Engineer: The target is a DUF4154 domain-containing protein from Flexibacter flexilis DSM 6793, and the binder is a 79-residue minibinder.

The target sequence is MKKHLQIIFTIILFSFNSYAQNSDHKFHSVFIMNFIKYIQWPNVNSDFVIGVLGNADIVEELERSVANKNVSGQKIIVKTFDKVSDIDNCQVLYIPQGKSKLLADVITKVSGKNTLIITEKSGLADKGSGINFVLKDGRWKFELNKDATEKAGLKVSSDLLRLAILI

The starting binder is MPTPEDAKEYLRNFAGALEAFGESLEPLSAFESLAEDAEEFLRLLRRYDRAAFESYLRYLESQERPVFRRAAARFRRIP

Folding the sequences together gives this model.
Amino acid sequence: MKKHLQIIFTIILFSFNSYAQNSDHKFHSVFIMNFIKYIQWPNVNSDFVIGVLGNADIVEELERSVANKNVSGQKIIVKTFDKVSDIDNCQVLYIPQGKSKLLADVITKVSGKNTLIITEKSGLADKGSGINFVLKDGRWKFELNKDATEKAGLKVSSDLLRLAILI
Amino acid sequence: MPTPEDAKEYLRNFAGALEAFGESLEPLSAFESLAEDAEEFLRLLRRYDRAAFESYLRYLESQERPVFRRAAARFRRIP
Repeated sequence: MKKHLQIIFTIILFSFNSYAQNSDHKFHSVFIMNFIKYIQWPNVNSDFVIGVLGNADIVEELERSVANKNVSGQKIIVKTFDKVSDIDNCQVLYIPQGKSKLLADVITKVSGKNTLIITEKSGLADKGSGINFVLKDGRWKFELNKDATEKAGLKVSSDLLRLAILI
Repeated sequence: MPTPEDAKEYLRNFAGALEAFGESLEPLSAFESLAEDAEEFLRLLRRYDRAAFESYLRYLESQERPVFRRAAARFRRIP
């Protein structure tokens, strides 16, 4: 009786949370595809790699978003890295919120590379992430650290700069 | 089991995506998935919170950029 009501209530809460997180991943995936369109990477002579640190739920949405897409004639692929030491060639590196503490290590690992670091936790754009997702007034927006993107050797379009919250 | 509040949250995010990237979103295959989900949430609002449904569509129609008006036109045609 009371146990059945508790079980039903718990199941409803799980469904609600899962649905909300799935929607966020769809929006973030679409934003990332637009960042790729509005940012110029030097010397993309092979697959354009979107790296994800760890086993994050966004991977499925990213793989769907990149299907049959090219950047400068190169295929766009998604690659996961279990840990910082596994990170290799990628043009984008997405750090899920649960891995946010690793930002400094990731910056060191990709130093001197043309890697756009993307994060989703308050304050990380100030700490050297190139782009950081923020929720503002119930809408996803993004912060852009111009110094960080320049250090990565990336050219950001003026259109993207106007849409960003500049850090 | 989405609620009217889930619908409002999703639809706010959809409008935000249109605001940020509207013209570059439409060619993406992922945009169609986002728009289909928005239609499902709008059906939910039309049934359970018609004022919110009409308010959302009027918001889209009030925007000057054609991408908002195309989305509103699409959503007005939901069966």

Where is the site?

Analyst: It centers on the target helix carrying Lys26, Phe27, Val30 and Phe31, and extends to Lys69 and the strand from Arg139 to Phe142. All structures and binding effects here come from calculation, not laboratory measurement.

Engineer: What happens when the binder takes p.Leu28Phe and p.Ala30Val?

Analyst: Predicted affinity decreases sharply. Both original residues only graze the target, near its Val30. The larger replacements may crowd that edge, but this candidate has no reliable placement to confirm it.

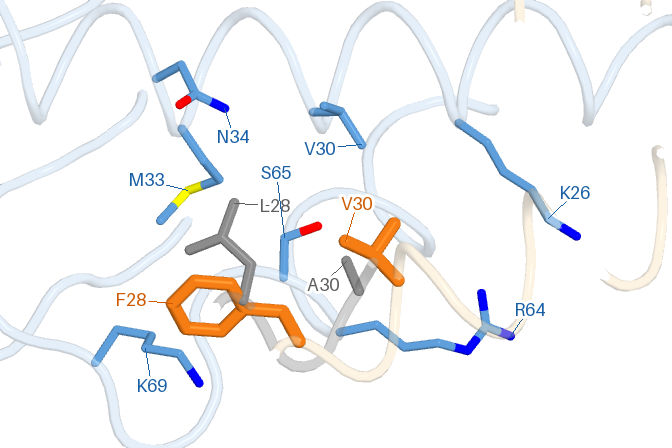
Substitutions p.Leu28Phe and p.Ala30Val near target Val30 and Ser65, with old side chains gray, new ones orange and target residues blue. Here and below, any dashes link polar atoms that lie close in one sampled model; the text goes by what most predictions agree on, which may be fewer bonds.

Engineer: And p.Arg12Glu with p.Glu19Pro?

Analyst: They are predicted to be very damaging. In the binder's first helix, Arg12 brushes target Arg139 and Glu19 forms a salt bridge with it. Proline removes that charge and may distort the helix, though the new binding position is uncertain.

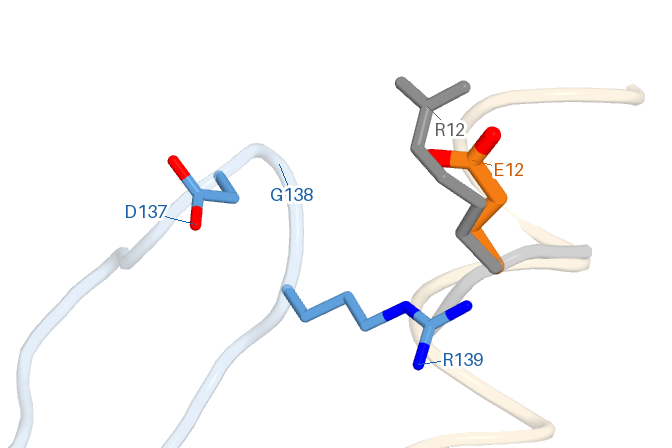
Substitution p.Arg12Glu beside target Asp137, Gly138 and Arg139.

Engineer: Suppose p.Leu28Phe comes with p.Leu34Arg.

Analyst: That is predicted to destabilize the complex severely, leaving no dependable arrangement. Leu34, in the binder's second helix, lies against target Lys26, Phe27 and Val30. Arginine plausibly suits neither the greasy surface nor the lysine's charge, but Phe28 could also be responsible.

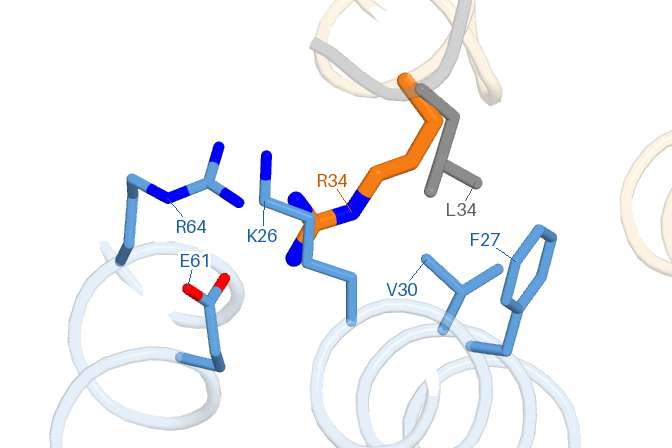
Substitution p.Leu34Arg, overlaid on the earlier pose, near target Lys26, Phe27 and Val30.

Engineer: What about p.Glu19Lys and p.Leu34Glu?

Analyst: The pair is predicted to weaken binding. The fit is unresolved, but lysine would replace attraction to target Arg139 with repulsion, and glutamate would bring charge onto the hydrophobic patch Leu34 covers. The starting design remains the running best.

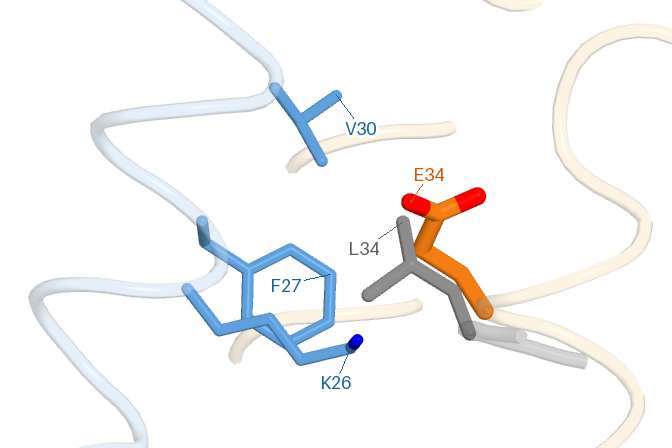
Substitution p.Leu34Glu with target Lys26, Phe27 and Val30.

Engineer: How do p.Leu28Asn and p.Phe41Tyr fare?

Analyst: Predicted affinity increases, and this becomes the running best. Binder loop residue 28 trades faint contact around target Val30 for faint contact with Lys69. Tyr41 meets target Tyr19 more lightly than phenylalanine does, while binder Asp37 settles against target Lys26. These small shifts don't clearly explain the gain.

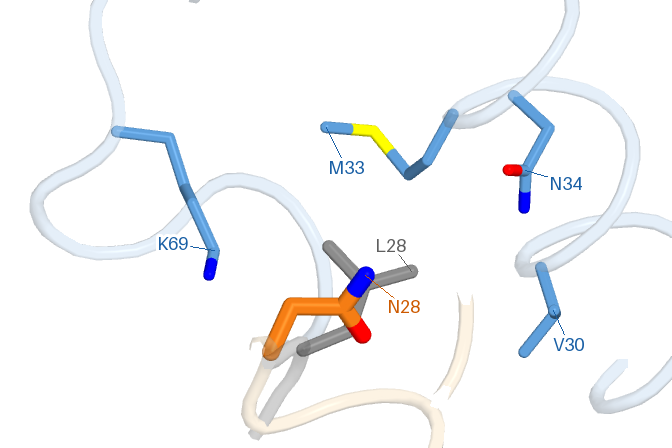
Substitution p.Leu28Asn near target Val30, Met33, Asn34 and Lys69.

Engineer: From there, what do p.Met1Gly and p.Ala20Met do?

Analyst: They are predicted to be advantageous, and both carry forward. The binder's first residue loses only fleeting contacts. In its first helix, Ala20 scarcely reaches target Leu163, whereas Met20 nestles against Phe31, Lys141, Phe142 and Leu163. A long, flexible side chain filling that mostly hydrophobic space is the likelier explanation.

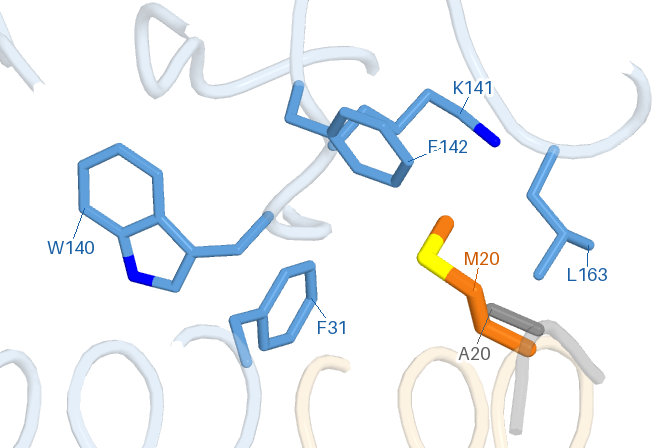
Substitution p.Ala20Met among target Phe31, Lys141, Phe142 and Leu163.

Engineer: Next, p.Tyr10Phe and p.Ala17Leu?

Analyst: Together they are predicted to strengthen binding, giving a new running best. Binder residue 10 keeps target Phe27 while easing off Ser23. Ala17 touches only Phe27, but Leu17 also covers target Val30 and Phe31. Burying more nonpolar surface probably helps, although contacts shift elsewhere too.

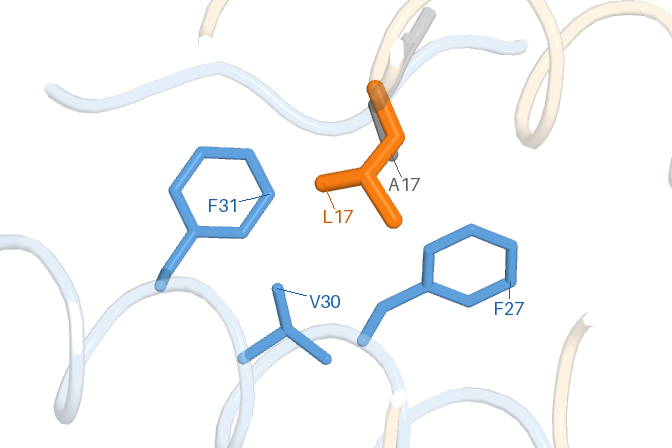
Substitution p.Ala17Leu beside target Phe27, Val30 and Phe31.

Engineer: What follows from p.Gly16Glu with p.Pro27Ala?

Analyst: A large drop in predicted affinity. Binder Gly16 hardly meets target Arg139, while Glu16 leans on it and forms a salt bridge with Lys141. In the loop, Ala27 retains proline's backbone hydrogen bond to target Lys69. The contacts don't explain the loss, and an added salt bridge evidently guarantees nothing.

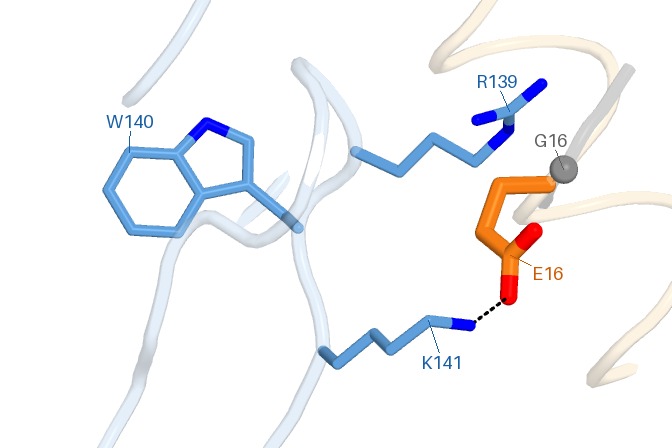
Substitution p.Gly16Glu near target Arg139, Trp140 and Lys141.

Engineer: Consider p.Glu19Gln and p.Glu26Arg.

Analyst: This candidate is predicted to be harmful. The binder's Glu19 and Glu26 pair with target Arg139 and Lys37, respectively. Neutral Gln19 merely brushes Arg139, and Arg26 puts positive charge beside Lys37. Lost charge complementarity is the natural inference.

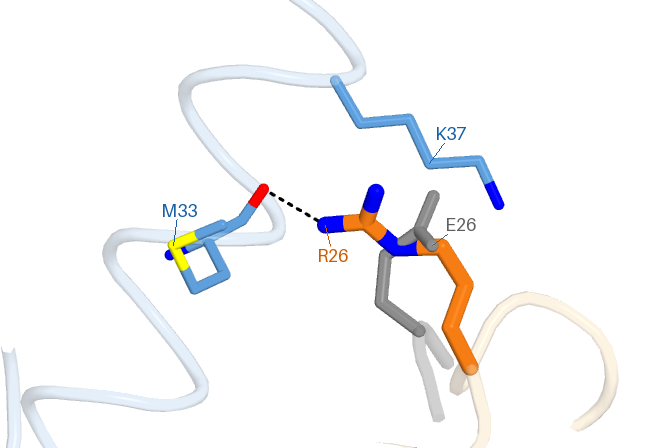
Substitution p.Glu26Arg with target Met33 and Lys37.

Engineer: How about p.Gly16Tyr and p.Leu17Ile?

Analyst: They are predicted to weaken binding greatly. Tyr16 adds contact with target Arg139 and Lys141, and Ile17 keeps leucine's partners, but binder Met20 loses Lys141. Bulk at position 16 may disturb the neighboring fit, or isoleucine's branching near the backbone may suit the helix less well.

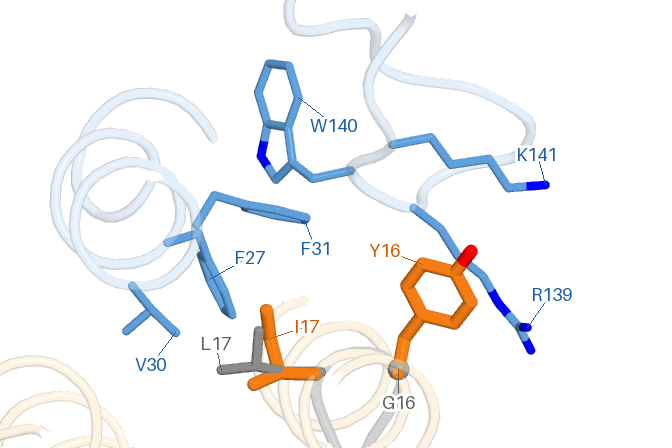
Substitutions p.Gly16Tyr and p.Leu17Ile near target Phe27, Phe31, Arg139 and Lys141, with the old binder overlaid on the new pose.

Engineer: And p.Leu17Ile with p.Met20Val?

Analyst: Predicted affinity decreases steeply. Ile17 still meets target Phe27, Val30 and Phe31, but of methionine's partners, Val20 retains only Leu163. Valine seems too short for that space, though isoleucine may contribute.

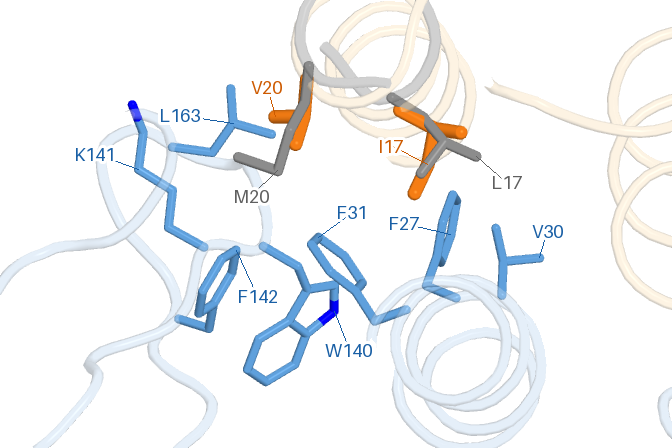
Substitutions p.Met20Val and p.Leu17Ile near target Phe27, Phe31, Phe142 and Leu163.

Engineer: What is the effect of p.Leu17Phe and p.Glu19Val?

Analyst: The combination is predicted to be highly damaging. Phe17 touches the same target residues as leucine, while Val19 gives up the salt bridge to target Arg139. Binder Arg12 and Asn13 also stop resting against that arginine. Losing hold there is a plausible cause, as is a poorer fit for the ring.

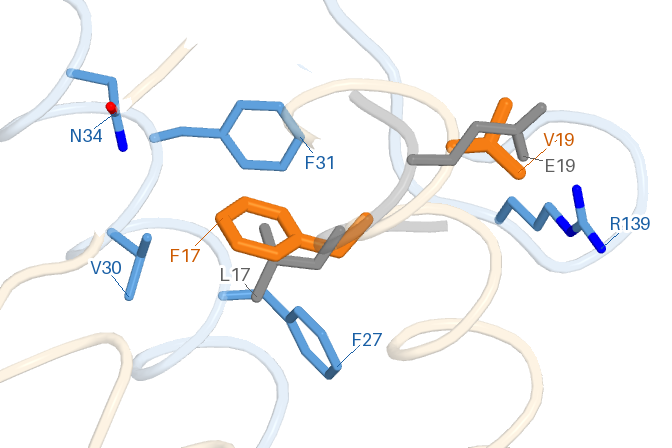
Substitutions p.Leu17Phe and p.Glu19Val with target Phe27, Val30, Phe31 and Arg139.

Engineer: In the binder's loop, what about p.Ser24Asp and p.Leu25Phe?

Analyst: They are predicted to destabilize the complex. Ser24 hydrogen-bonds to target Tyr38 and, through backbone, to Lys37, while Leu25 skims Val30 and Asn34. Neither replacement keeps a lasting contact, and binder Glu26 loses its salt bridge to Lys37, suggesting that this stretch lifts away.

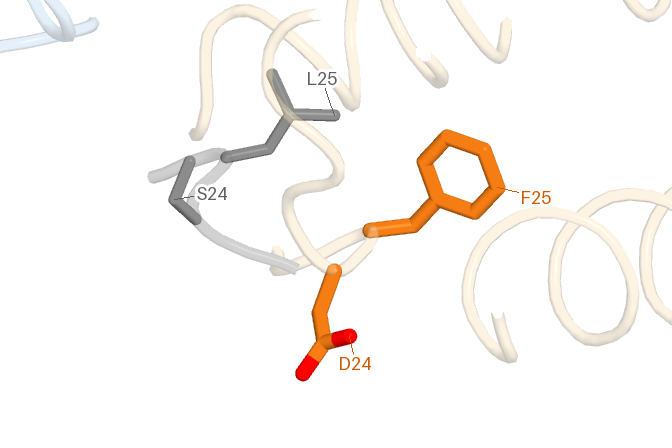
Substitutions p.Ser24Asp and p.Leu25Phe, with the old binder overlaid on the new pose and no target residue near enough to draw.

Engineer: Where do p.Arg12Ala and p.Tyr41Ala leave things?

Analyst: They are predicted to be tolerated, with essentially no change, so the running best stays. Binder residue 12 exchanges side-chain contact with target Arg139 for a backbone hydrogen bond, and residue 41 lets go of target Tyr19. Neither large side chain appears essential.

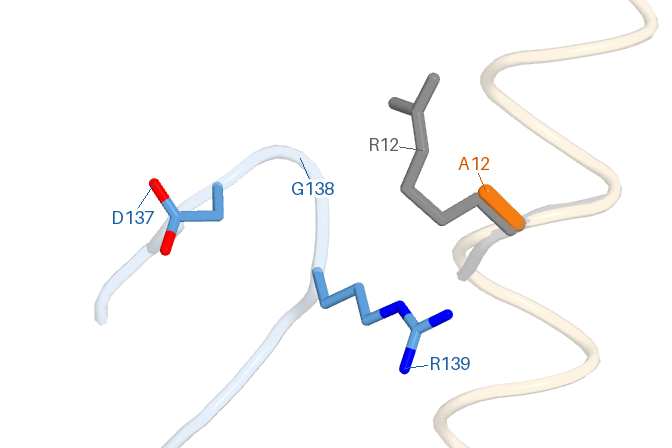
Substitution p.Arg12Ala beside target Asp137, Gly138 and Arg139.

Engineer: What comes of p.Glu26Phe and p.Leu34Ser?

Analyst: Binding is predicted to weaken substantially. Phe26 cannot keep glutamate's salt bridge to target Lys37, and small, polar Ser34 loses leucine's snug contact with target Lys26 and Phe27. Both losses probably matter, and new hydrogen bonds elsewhere don't compensate.

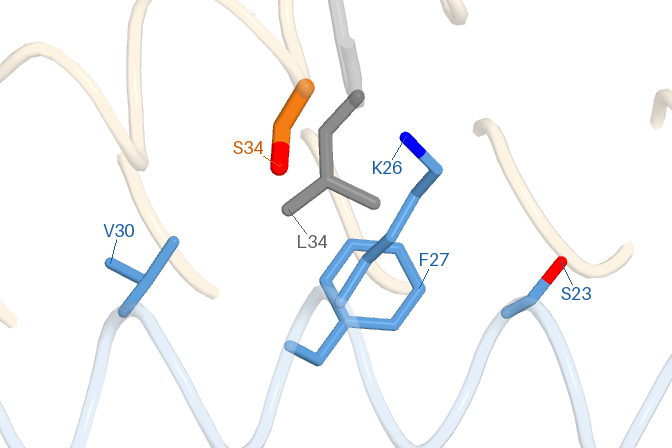
Substitution p.Leu34Ser near target Ser23, Lys26, Phe27 and Val30.

Engineer: Take p.Met20Val with p.Tyr41Phe.

Analyst: That is predicted to be very harmful. Phe41 maintains contact with target Tyr19, but Val20 reaches only target Phe31, abandoning Lys141, Phe142 and Leu163. Since position 41 accepts alanine in another candidate, the shortened residue 20 is the stronger suspect.

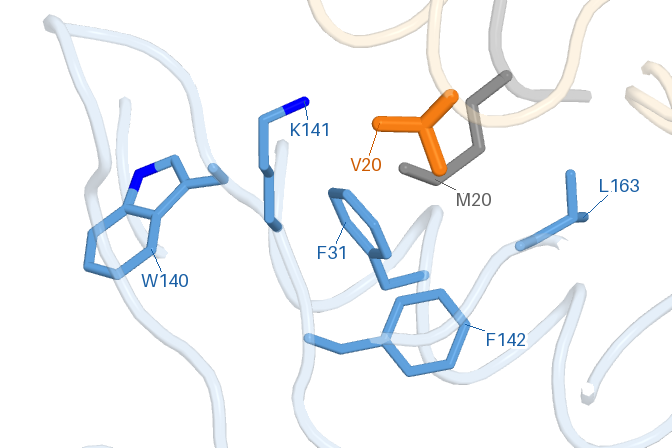
Substitution p.Met20Val among target Phe31, Lys141, Phe142 and Leu163.

Engineer: And p.Asn13Leu with p.Leu17Ala?

Analyst: Predicted affinity decreases by a wide margin. Leu13 touches target Phe27, Arg139 and Trp140 but cannot make asparagine's hydrogen bond to the Trp140 backbone. Ala17 withdraws from target Val30 and Phe31. Either the lost polar anchor or the reduced hydrophobic cover could account for it.

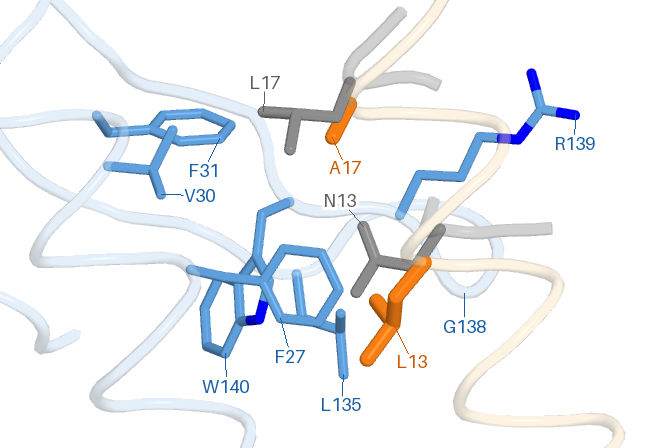
Substitutions p.Asn13Leu and p.Leu17Ala near target Phe27, Val30, Phe31 and Trp140.

Engineer: How do p.Pro27Asp and p.Arg70Asp compare?

Analyst: They are predicted to stabilize the complex, and both enter the running best. Binder Asp27 preserves the backbone hydrogen bond to target Lys69 and adds a salt bridge with it. Position 70, in the binder's fourth helix, stays clear of the target either way. The new charge pair probably helps, though making the binder more negative may also suit this basic site.

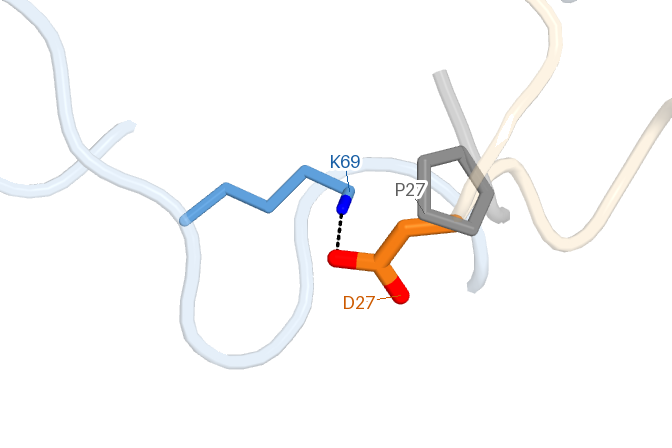
Substitution p.Pro27Asp beside target Lys69.

Engineer: Which design is best overall?

Analyst: That candidate, which has a confidently modelled interface and is predicted to bind far more strongly than the start. It carries p.Met1Gly, p.Tyr10Phe, p.Ala17Leu, p.Ala20Met, p.Pro27Asp, p.Leu28Asn, p.Phe41Tyr and p.Arg70Asp.

Its sequence is GPTPEDAKEFLRNFAGLLEMFGESLEDNSAFESLAEDAEEYLRLLRRYDRAAFESYLRYLESQERPVFRDAAARFRRIP

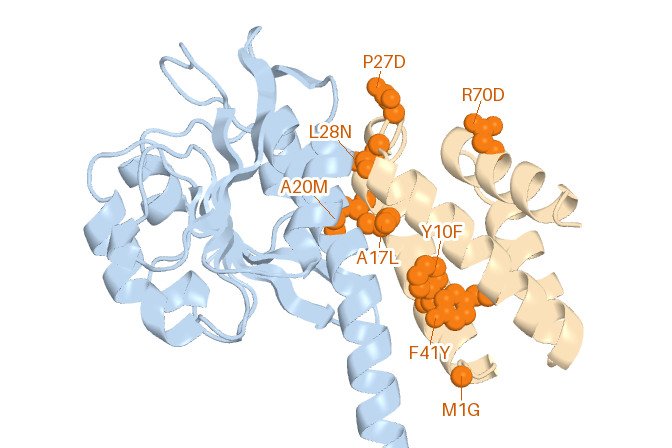
The whole final complex, with the target pale blue, the binder pale orange and side chains that differ from the start as orange spheres.

Engineer: So what does this target want from a binder?

Analyst: The predictions favor a hydrophobic center with polar anchors around it, though paired substitutions leave individual credit uncertain. Binder Phe10, Leu17, Phe21 and Leu34 cover the target's patch of Phe27, Val30 and Phe31, while long Met20 reaches Phe142 and Leu163. Around them, binder Asn13 hydrogen-bonds to the target's Trp140 backbone and Ser24 to its Asn34. Acidic binder residues at 19, 27 and 37 meet target Arg139, Lys69 and Lys26, and Glu26 can pair with Lys37. Positions 12 and 41 look forgiving.

The predictions argue against shortening Met20, replacing Leu17 with alanine, isoleucine or phenylalanine, making position 34 polar or charged, and removing the acids at 19 and 26. They also discourage large side chains at 16 and phenylalanine at 25 or 28.